Engineer: The target is a THAP-type domain-containing protein from Bilateria: MVKRCAHGVCKSDTRYPERLSGGVVFFPFPKPKTQRERCLQWIKQCGRPHSQLNESNITKHKYVCSKHFMNGKPTPEFPNPVNAVQGPNPAKEKLGGCRKSPKKR

The starting design is a 78-residue minibinder: SKSLKELLDEFEDRMMRIMDLNDKAEAQRRLKRLARRYKRLAGDGLREYIEENAKDMKDMMEDLGLNFEEVRRAAQQN

The predicted pose of the binder on its target:
């Protein structure tokens, strides 16, 4: 079966290799029954209407492609894709003028 | 006219959209209609596609509460 990216308006699709330049790979959603919290976070960050993407239609054949992860893949530091509406840095401000941390918001 | 590859790519795209519907009874009805339509358009090409992908289609449809065998049978109608 074809792998298609669920993130925002992304058109990554394994039938069209021209859309996968730069070594795009696909990561399956966390399982909604055993990794529910992470699954819901991925759904949230994909930014699609809940009528189109929700807990009840997540299968092992749903994916988010590598373009949407800070390090090109889910990592312990950045386990979720970036937000499709707000982008990679949803936190607005840090106290004391410190540089932004790559850790959580 | 559309090639077999174009017809099968369209079938898969439309099937995946229908499978995302929350209304499972409506999704099931639309999947069967889609299969009948693309059997008329693609002939045995659709049947072969479904058989090549049967394991994945069945697994995915059952996870969503849909009936793969009804869709497979609809793709075999004249």
């Amino acid at each position: 079966m074809v792998k298609r990216c669920a993130h925002g308006v992304c058109k990554s699709d394994t039938r069209y290799p021209e859309r996968l330049s730069g070594g795009v790979v696909f990561f399956p959603f966390p399982k909604p029954k055993t990794q529910r919290e992470r699954c819901l976070q991925w759904i949230k960050q994909c930014g699609r209407p809940h009528s189109q993407l929700n807990e009840s239609n997540i299968t092992k054949h749903k994916y988010v492609c590598s373009k949407h992860f800070m390090n090109g893949k889910p990592t312990p530091e950045f386990p979720n894709p970036v937000n499709a509406v707000q982008g990679p840095n949803p936190a607005k401000e840090k106290l004391g003028g410190c540089r932004k941390s790559p850790k959580k918001r | 006219s559309k090639s077999l590859k174009e017809l099968l790519d369209e079938f898969e795209d439309r099937m995946m959209r229908i499978m995302d519907l929350n209304d499972k009874a409506e999704a099931q009805r639309r999947l069967k209609r889609l299969a009948r339509r693309y059997k008329r358009l693609a002939g045995d090409g659709l049947r072969e596609y479904i058989e090549e992908n049967a394991k994945d289609m069945k697994d995915m449809m059952e996870d969503l509460g849909l009936n793969f065998e009804e869709v497979r049978r609809a793709a075999q109608q004249n």

How does it sit?

Analyst: Every structure and change in binding described here is predicted rather than measured. On binder helix 1, Asp9 and Asp13 form salt bridges with target Arg15, Glu12 meets target Met1 and Val2, and Asp20 reaches target Asn57 and Lys62. Binder loop residue Asn22 hydrogen-bonds to target Asn54 and Ser56. Helix 3 lies against the target's Met1, Asn57 and Thr59 through His61.

Engineer: The first step is p.Asp59Glu, where the binder's aspartate pairs with target Lys60. What happens?

Analyst: Predicted binding is essentially unchanged, so the starting design stays. Glutamate keeps the salt bridge, the flexible lysine probably accommodating its extra length.

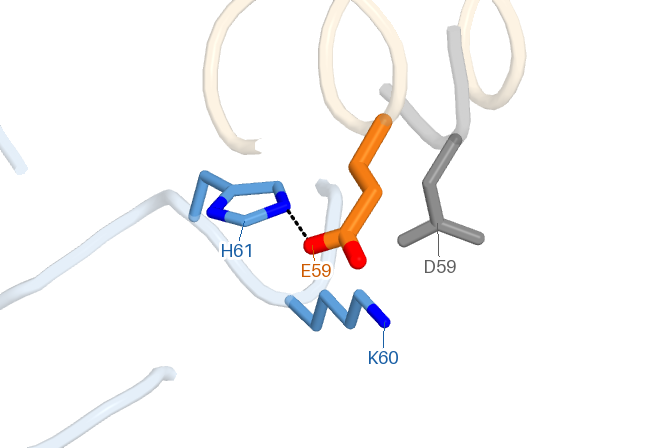
The edit p.Asp59Glu, with the old side chain gray, the new one orange, and target Lys60 and His61 blue. These views use one predicted model apiece and draw its polar contacts as dashes; a bond that most other predictions lack is treated as absent in the text.

Engineer: What about p.Arg17Asp, at a helix 1 arginine with no lasting target contact?

Analyst: Predicted binding is improved, making this the running best. Asp17 forms a salt bridge with target Arg4, suggesting that an acid suits this basic patch. Binder Asp9, Glu12 and Met16 gain contacts with target Tyr16, Arg15 and Arg4 respectively, although binder Glu12 and Asp56 lose some others.

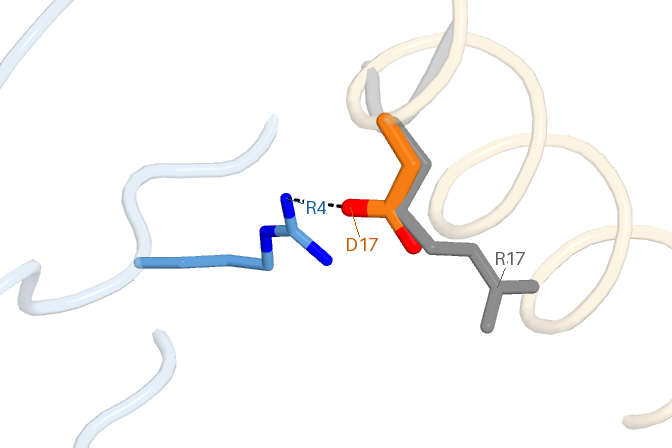
The edit p.Arg17Asp with target Arg4.

Engineer: Binder Asp56 rests against target Met1 and hydrogen-bonds to its backbone. What does p.Asp56Glu do?

Analyst: It leaves predicted affinity about the same and is not kept. Glutamate makes the same contacts, so either length apparently fits.

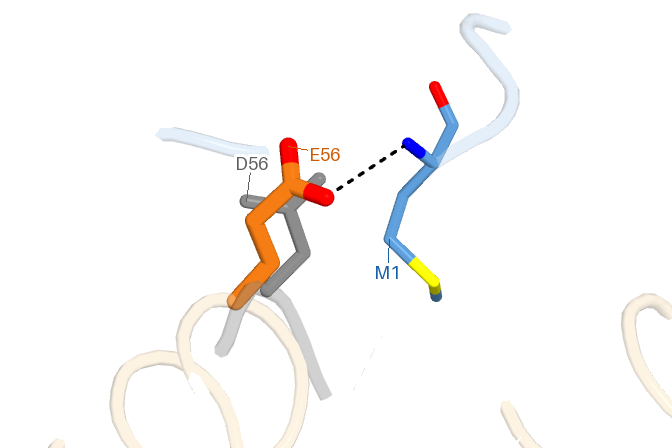
The edit p.Asp56Glu with target Met1.

Engineer: And p.Asp63Asn, where the helix 3 aspartate touches target Thr59?

Analyst: Predicted binding is greatly reduced, and the binder cannot be placed reliably. Asparagine is similar in size but neutral, so the charge may matter near target Lys60.

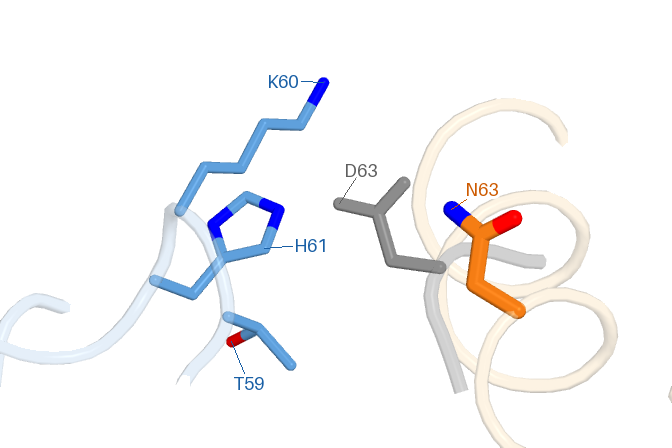
The edit p.Asp63Asn with target Thr59, Lys60 and His61.

Engineer: Next come p.Lys5Asp and p.Met60Asn together. Lys5 grazes target Arg15 and Tyr16, while Met60 lies against target Met1 and His61.

Analyst: Predicted affinity is far lower, with no dependable arrangement of the complex. Replacing a nonpolar contact with a short amide could be costly, but the two edits cannot be separated.

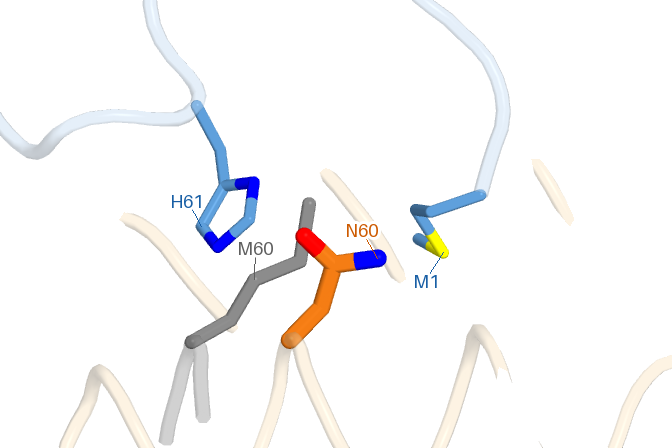
The edit p.Met60Asn with target Met1 and His61.

Engineer: Binder Asp20 touches target Asn57, shares a backbone hydrogen bond with it, and pairs with target Lys62. How does p.Asp20Glu fare?

Analyst: Predicted binding is reduced. Glutamate keeps the bridge to target Lys62 and adds one to Arg48, but loses Asn57. The shorter residue's close fit seems worth more than an extra charge pair.

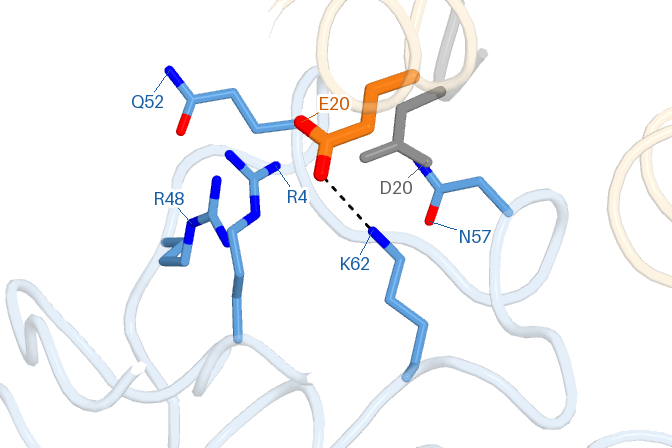
The edit p.Asp20Glu with target Arg4, Arg48, Gln52, Asn57 and Lys62.

Engineer: Suppose p.Asp20Glu comes with p.Glu12Lys. Glu12 currently touches target Val2 and pairs with target Arg15.

Analyst: The pair gives much lower predicted affinity and no trustworthy placement. Lysine may be repelled by target Arg15, compounding the cost at binder position 20.

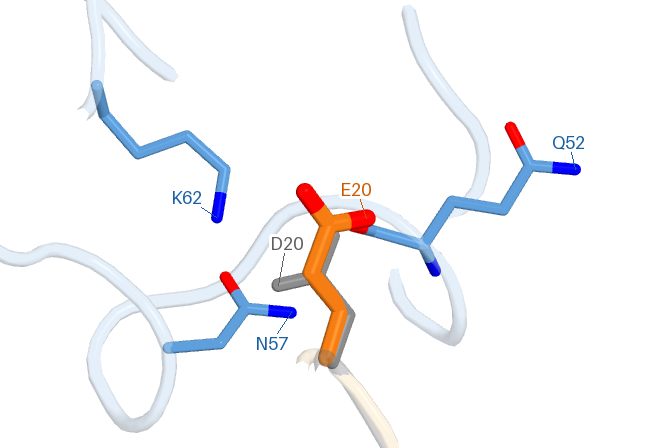
The edit p.Asp20Glu, overlaid on the earlier design's pose, with target Gln52, Asn57 and Lys62.

Engineer: What of p.Met19Gly? That helix 1 methionine has no consistent target contact.

Analyst: Predicted affinity is higher, and the edit joins the running best. Glycine makes no steady contact either. Elsewhere, binder Asp63 gains a salt bridge with target Lys60, and binder Asn53 leaves target Met1. The helices may settle differently, but local contacts do not explain the gain.

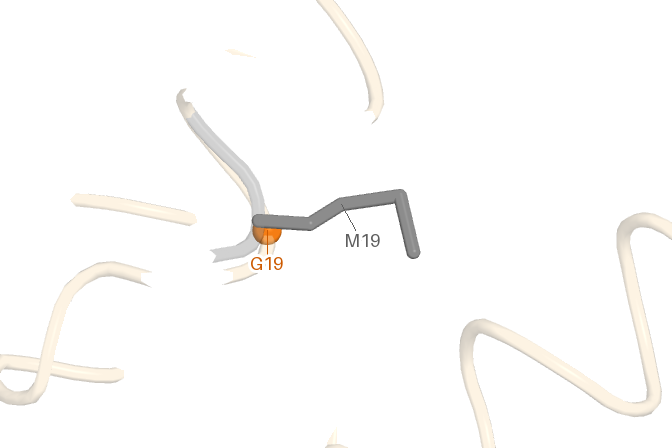
The edit p.Met19Gly, with no target residue close enough to draw.

Engineer: This step combines p.Glu12Met and p.Asp56Glu. Glu12 still meets target Val2 and Arg15, and Asp56 meets target Met1.

Analyst: Predicted binding is greatly improved, and both edits are carried forward. Met12 only brushes target Arg15. Glu56 touches target Met1 and hydrogen-bonds to the Val2 backbone, while binder Met60 loses its Met1 contact. Since p.Asp56Glu alone made little difference earlier, removing the acid at 12 may let Glu56 approach, though neither edit is isolated on this background.

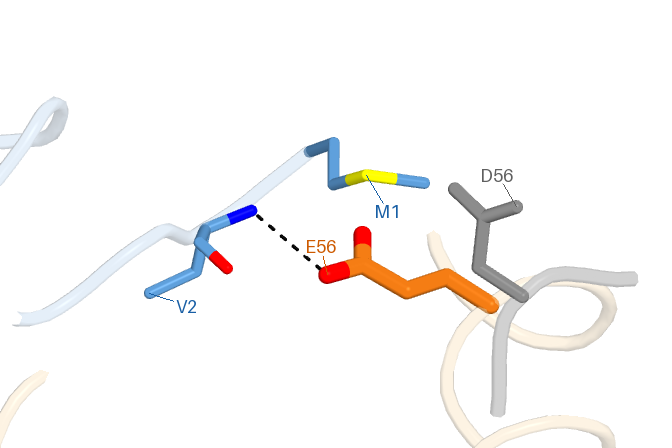
The edit p.Asp56Glu with target Met1 and Val2.

Engineer: How about p.Asn22Ser with p.Asp59Thr? Asn22 hydrogen-bonds to target Ser56, and Asp59 now engages both target Lys60 and His61.

Analyst: Predicted binding is sharply reduced. Ser22 only skims target Ser56, and the binder's new Thr59 hardly reaches target Met1. Binder Asp20, Asp63 and Leu64 also lose contacts, although Asp63 settles against target Lys60. Losing polar anchors probably loosens the wider interface, with each edit's share unknown.

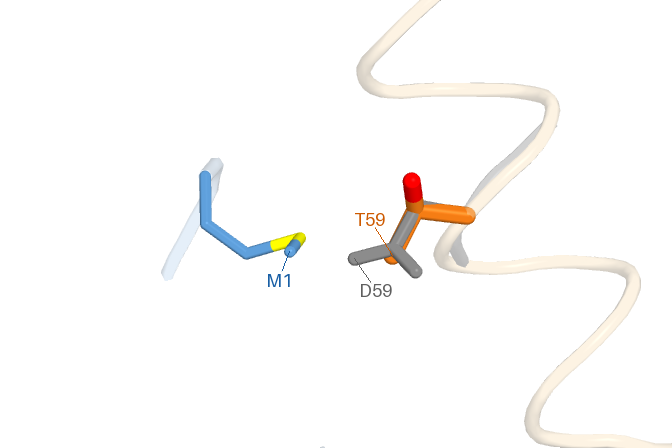
The edit p.Asp59Thr with target Met1, the old binder overlaid on the new pose.

Engineer: Binder Leu64 nestles against target Asn57 and Thr59. What follows from p.Leu64Pro?

Analyst: Predicted affinity is far lower, and the binder's position becomes uncertain. Proline lacks a backbone amide hydrogen and likely distorts helix 3, besides removing the leucine side chain.

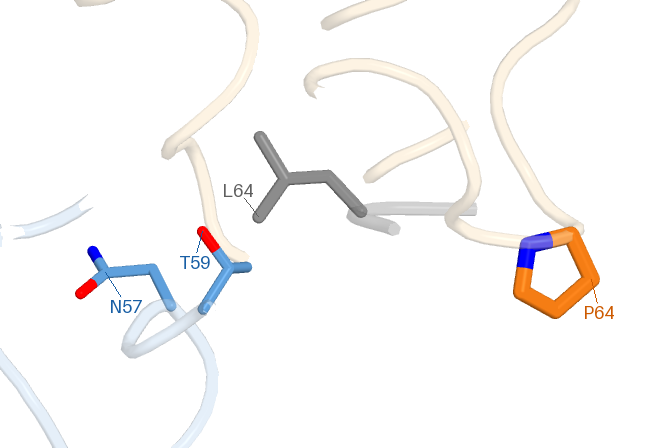
The edit p.Leu64Pro, overlaid on the earlier design's pose, with target Asn57 and Thr59.

Engineer: And p.Leu64Met, at the same leucine?

Analyst: Here predicted binding is reduced. Methionine loses target Asn57 and scarcely reaches Thr59, suggesting that a flexible, unbranched chain fills this spot less well.

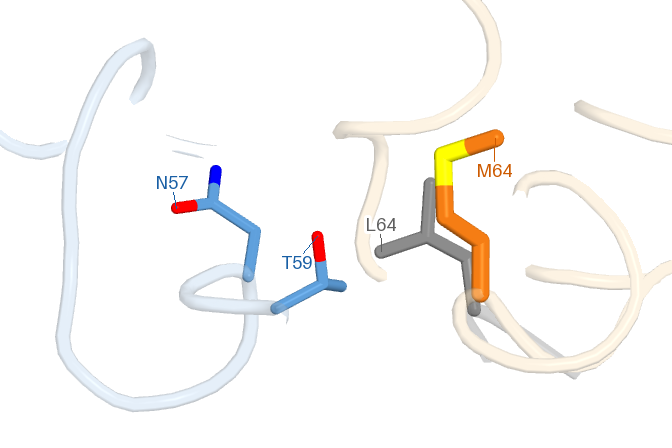
The edit p.Leu64Met with target Asn57 and Thr59.

Engineer: What about p.Leu64Phe?

Analyst: That gives much lower predicted affinity. Phenylalanine contacts target Thr59 but not Asn57, so the site appears to need leucine's shape as well as its nonpolar character.

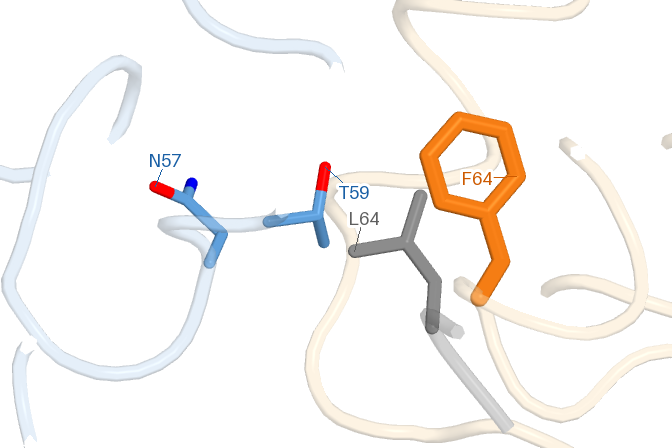
The edit p.Leu64Phe with target Asn57 and Thr59.

Engineer: Binder Asp13 bridges target Arg4 and Arg15, close to the like charge of the target's own Asp13. What does p.Asp13His do?

Analyst: Predicted binding is greatly reduced. Histidine touches and hydrogen-bonds to target Arg4, but both salt bridges go. Binder Asp9 loses its bridge to target Arg15 and Glu56 its bond to target Val2, although Asn22 regains target Asn54. Holding both arginines apparently outweighs any repulsion between the aspartates.

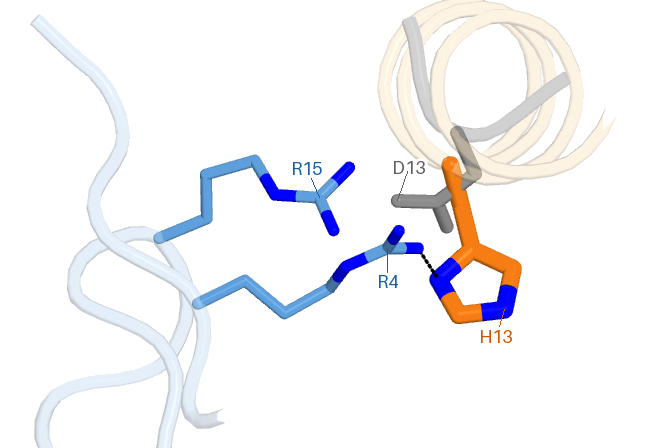
The edit p.Asp13His with target Arg4 and Arg15.

Engineer: Now take p.Asp20Asn with p.Met60His. Asp20 holds target Asn57 and Lys62, and Met60 rests on target His61.

Analyst: Predicted affinity is lower. Asn20 keeps target Asn57, but the Lys62 salt bridge becomes a hydrogen bond. His60 touches target Met1 and His61, hydrogen-bonding to the latter. Binder Met12 gains target Met1, while Glu56 loses its bond to target Val2. The missing charge may outweigh the new contacts, though either edit could be responsible.

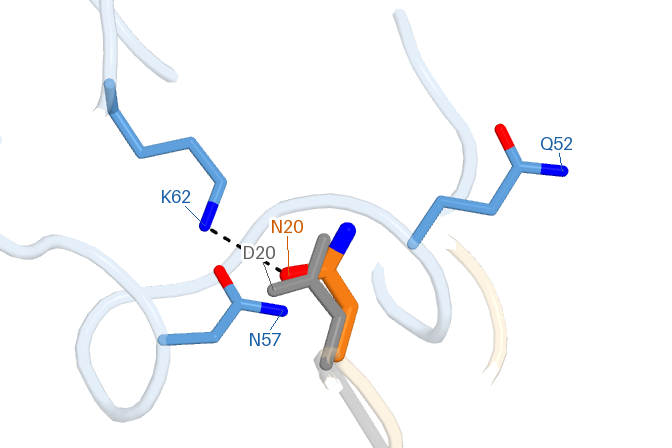
The edit p.Asp20Asn with target Gln52, Asn57 and Lys62.

Engineer: And p.Lys5Asn with p.Asn22Asp? Lys5 lightly contacts target Arg15 and Tyr16, and Asn22 bonds to target Ser56.

Analyst: Predicted binding is reduced. Asn5 has no stable contact, while Asp22 hydrogen-bonds to both target Asn54 and Ser56. These contacts do not readily explain the loss.

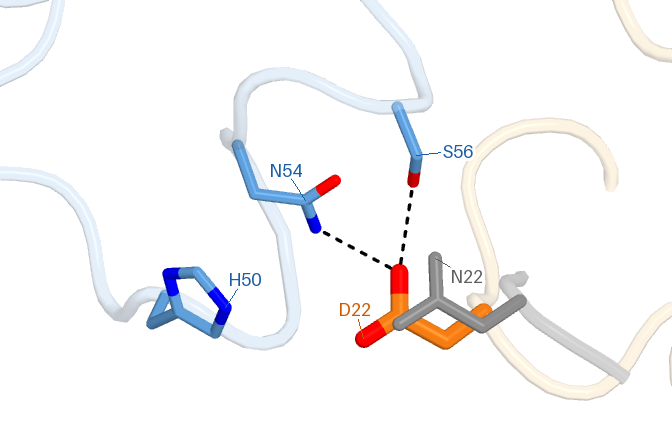
The edit p.Asn22Asp with target His50, Asn54 and Ser56.

Engineer: Which design is best overall?

Analyst: The one carrying p.Glu12Met, p.Arg17Asp, p.Met19Gly and p.Asp56Glu. Its predicted binding is greatly improved over the start, and its interface is modelled with confidence: SKSLKELLDEFMDRMMDIGDLNDKAEAQRRLKRLARRYKRLAGDGLREYIEENAKEMKDMMEDLGLNFEEVRRAAQQN

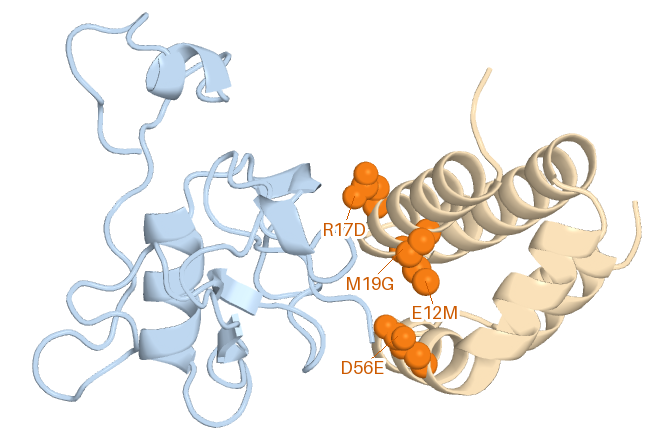
The final complex, with the target pale blue, the binder pale orange and changed side chains as orange spheres.

Engineer: What does this target want from a binder?

Analyst: The predictions favor acids facing its basic loops. On helix 1, that means Asp9, Asp13 and Asp17 around target Arg4 and Arg15, Met16 against Arg4, and a short Asp20 at target Asn57 and Lys62, followed by loop Asn22 at target Ser56. On helix 3, they favor Glu56 at the target's amino terminus, in company with binder Met12, and acids at 59 and 63 near target Lys60. Met60 and Leu64 supply nonpolar contact, the first with target His61 and the second with target Asn57 and Thr59. Gly19 is favored for unclear reasons.

They disfavor removing the charge at binder positions 13 or 63, lengthening Asp20, and replacing Leu64 with proline, methionine or phenylalanine. Lysine at 12, threonine at 59, polar residues at 60 and replacements for Asn22 also look unfavorable, though that evidence comes only from paired edits.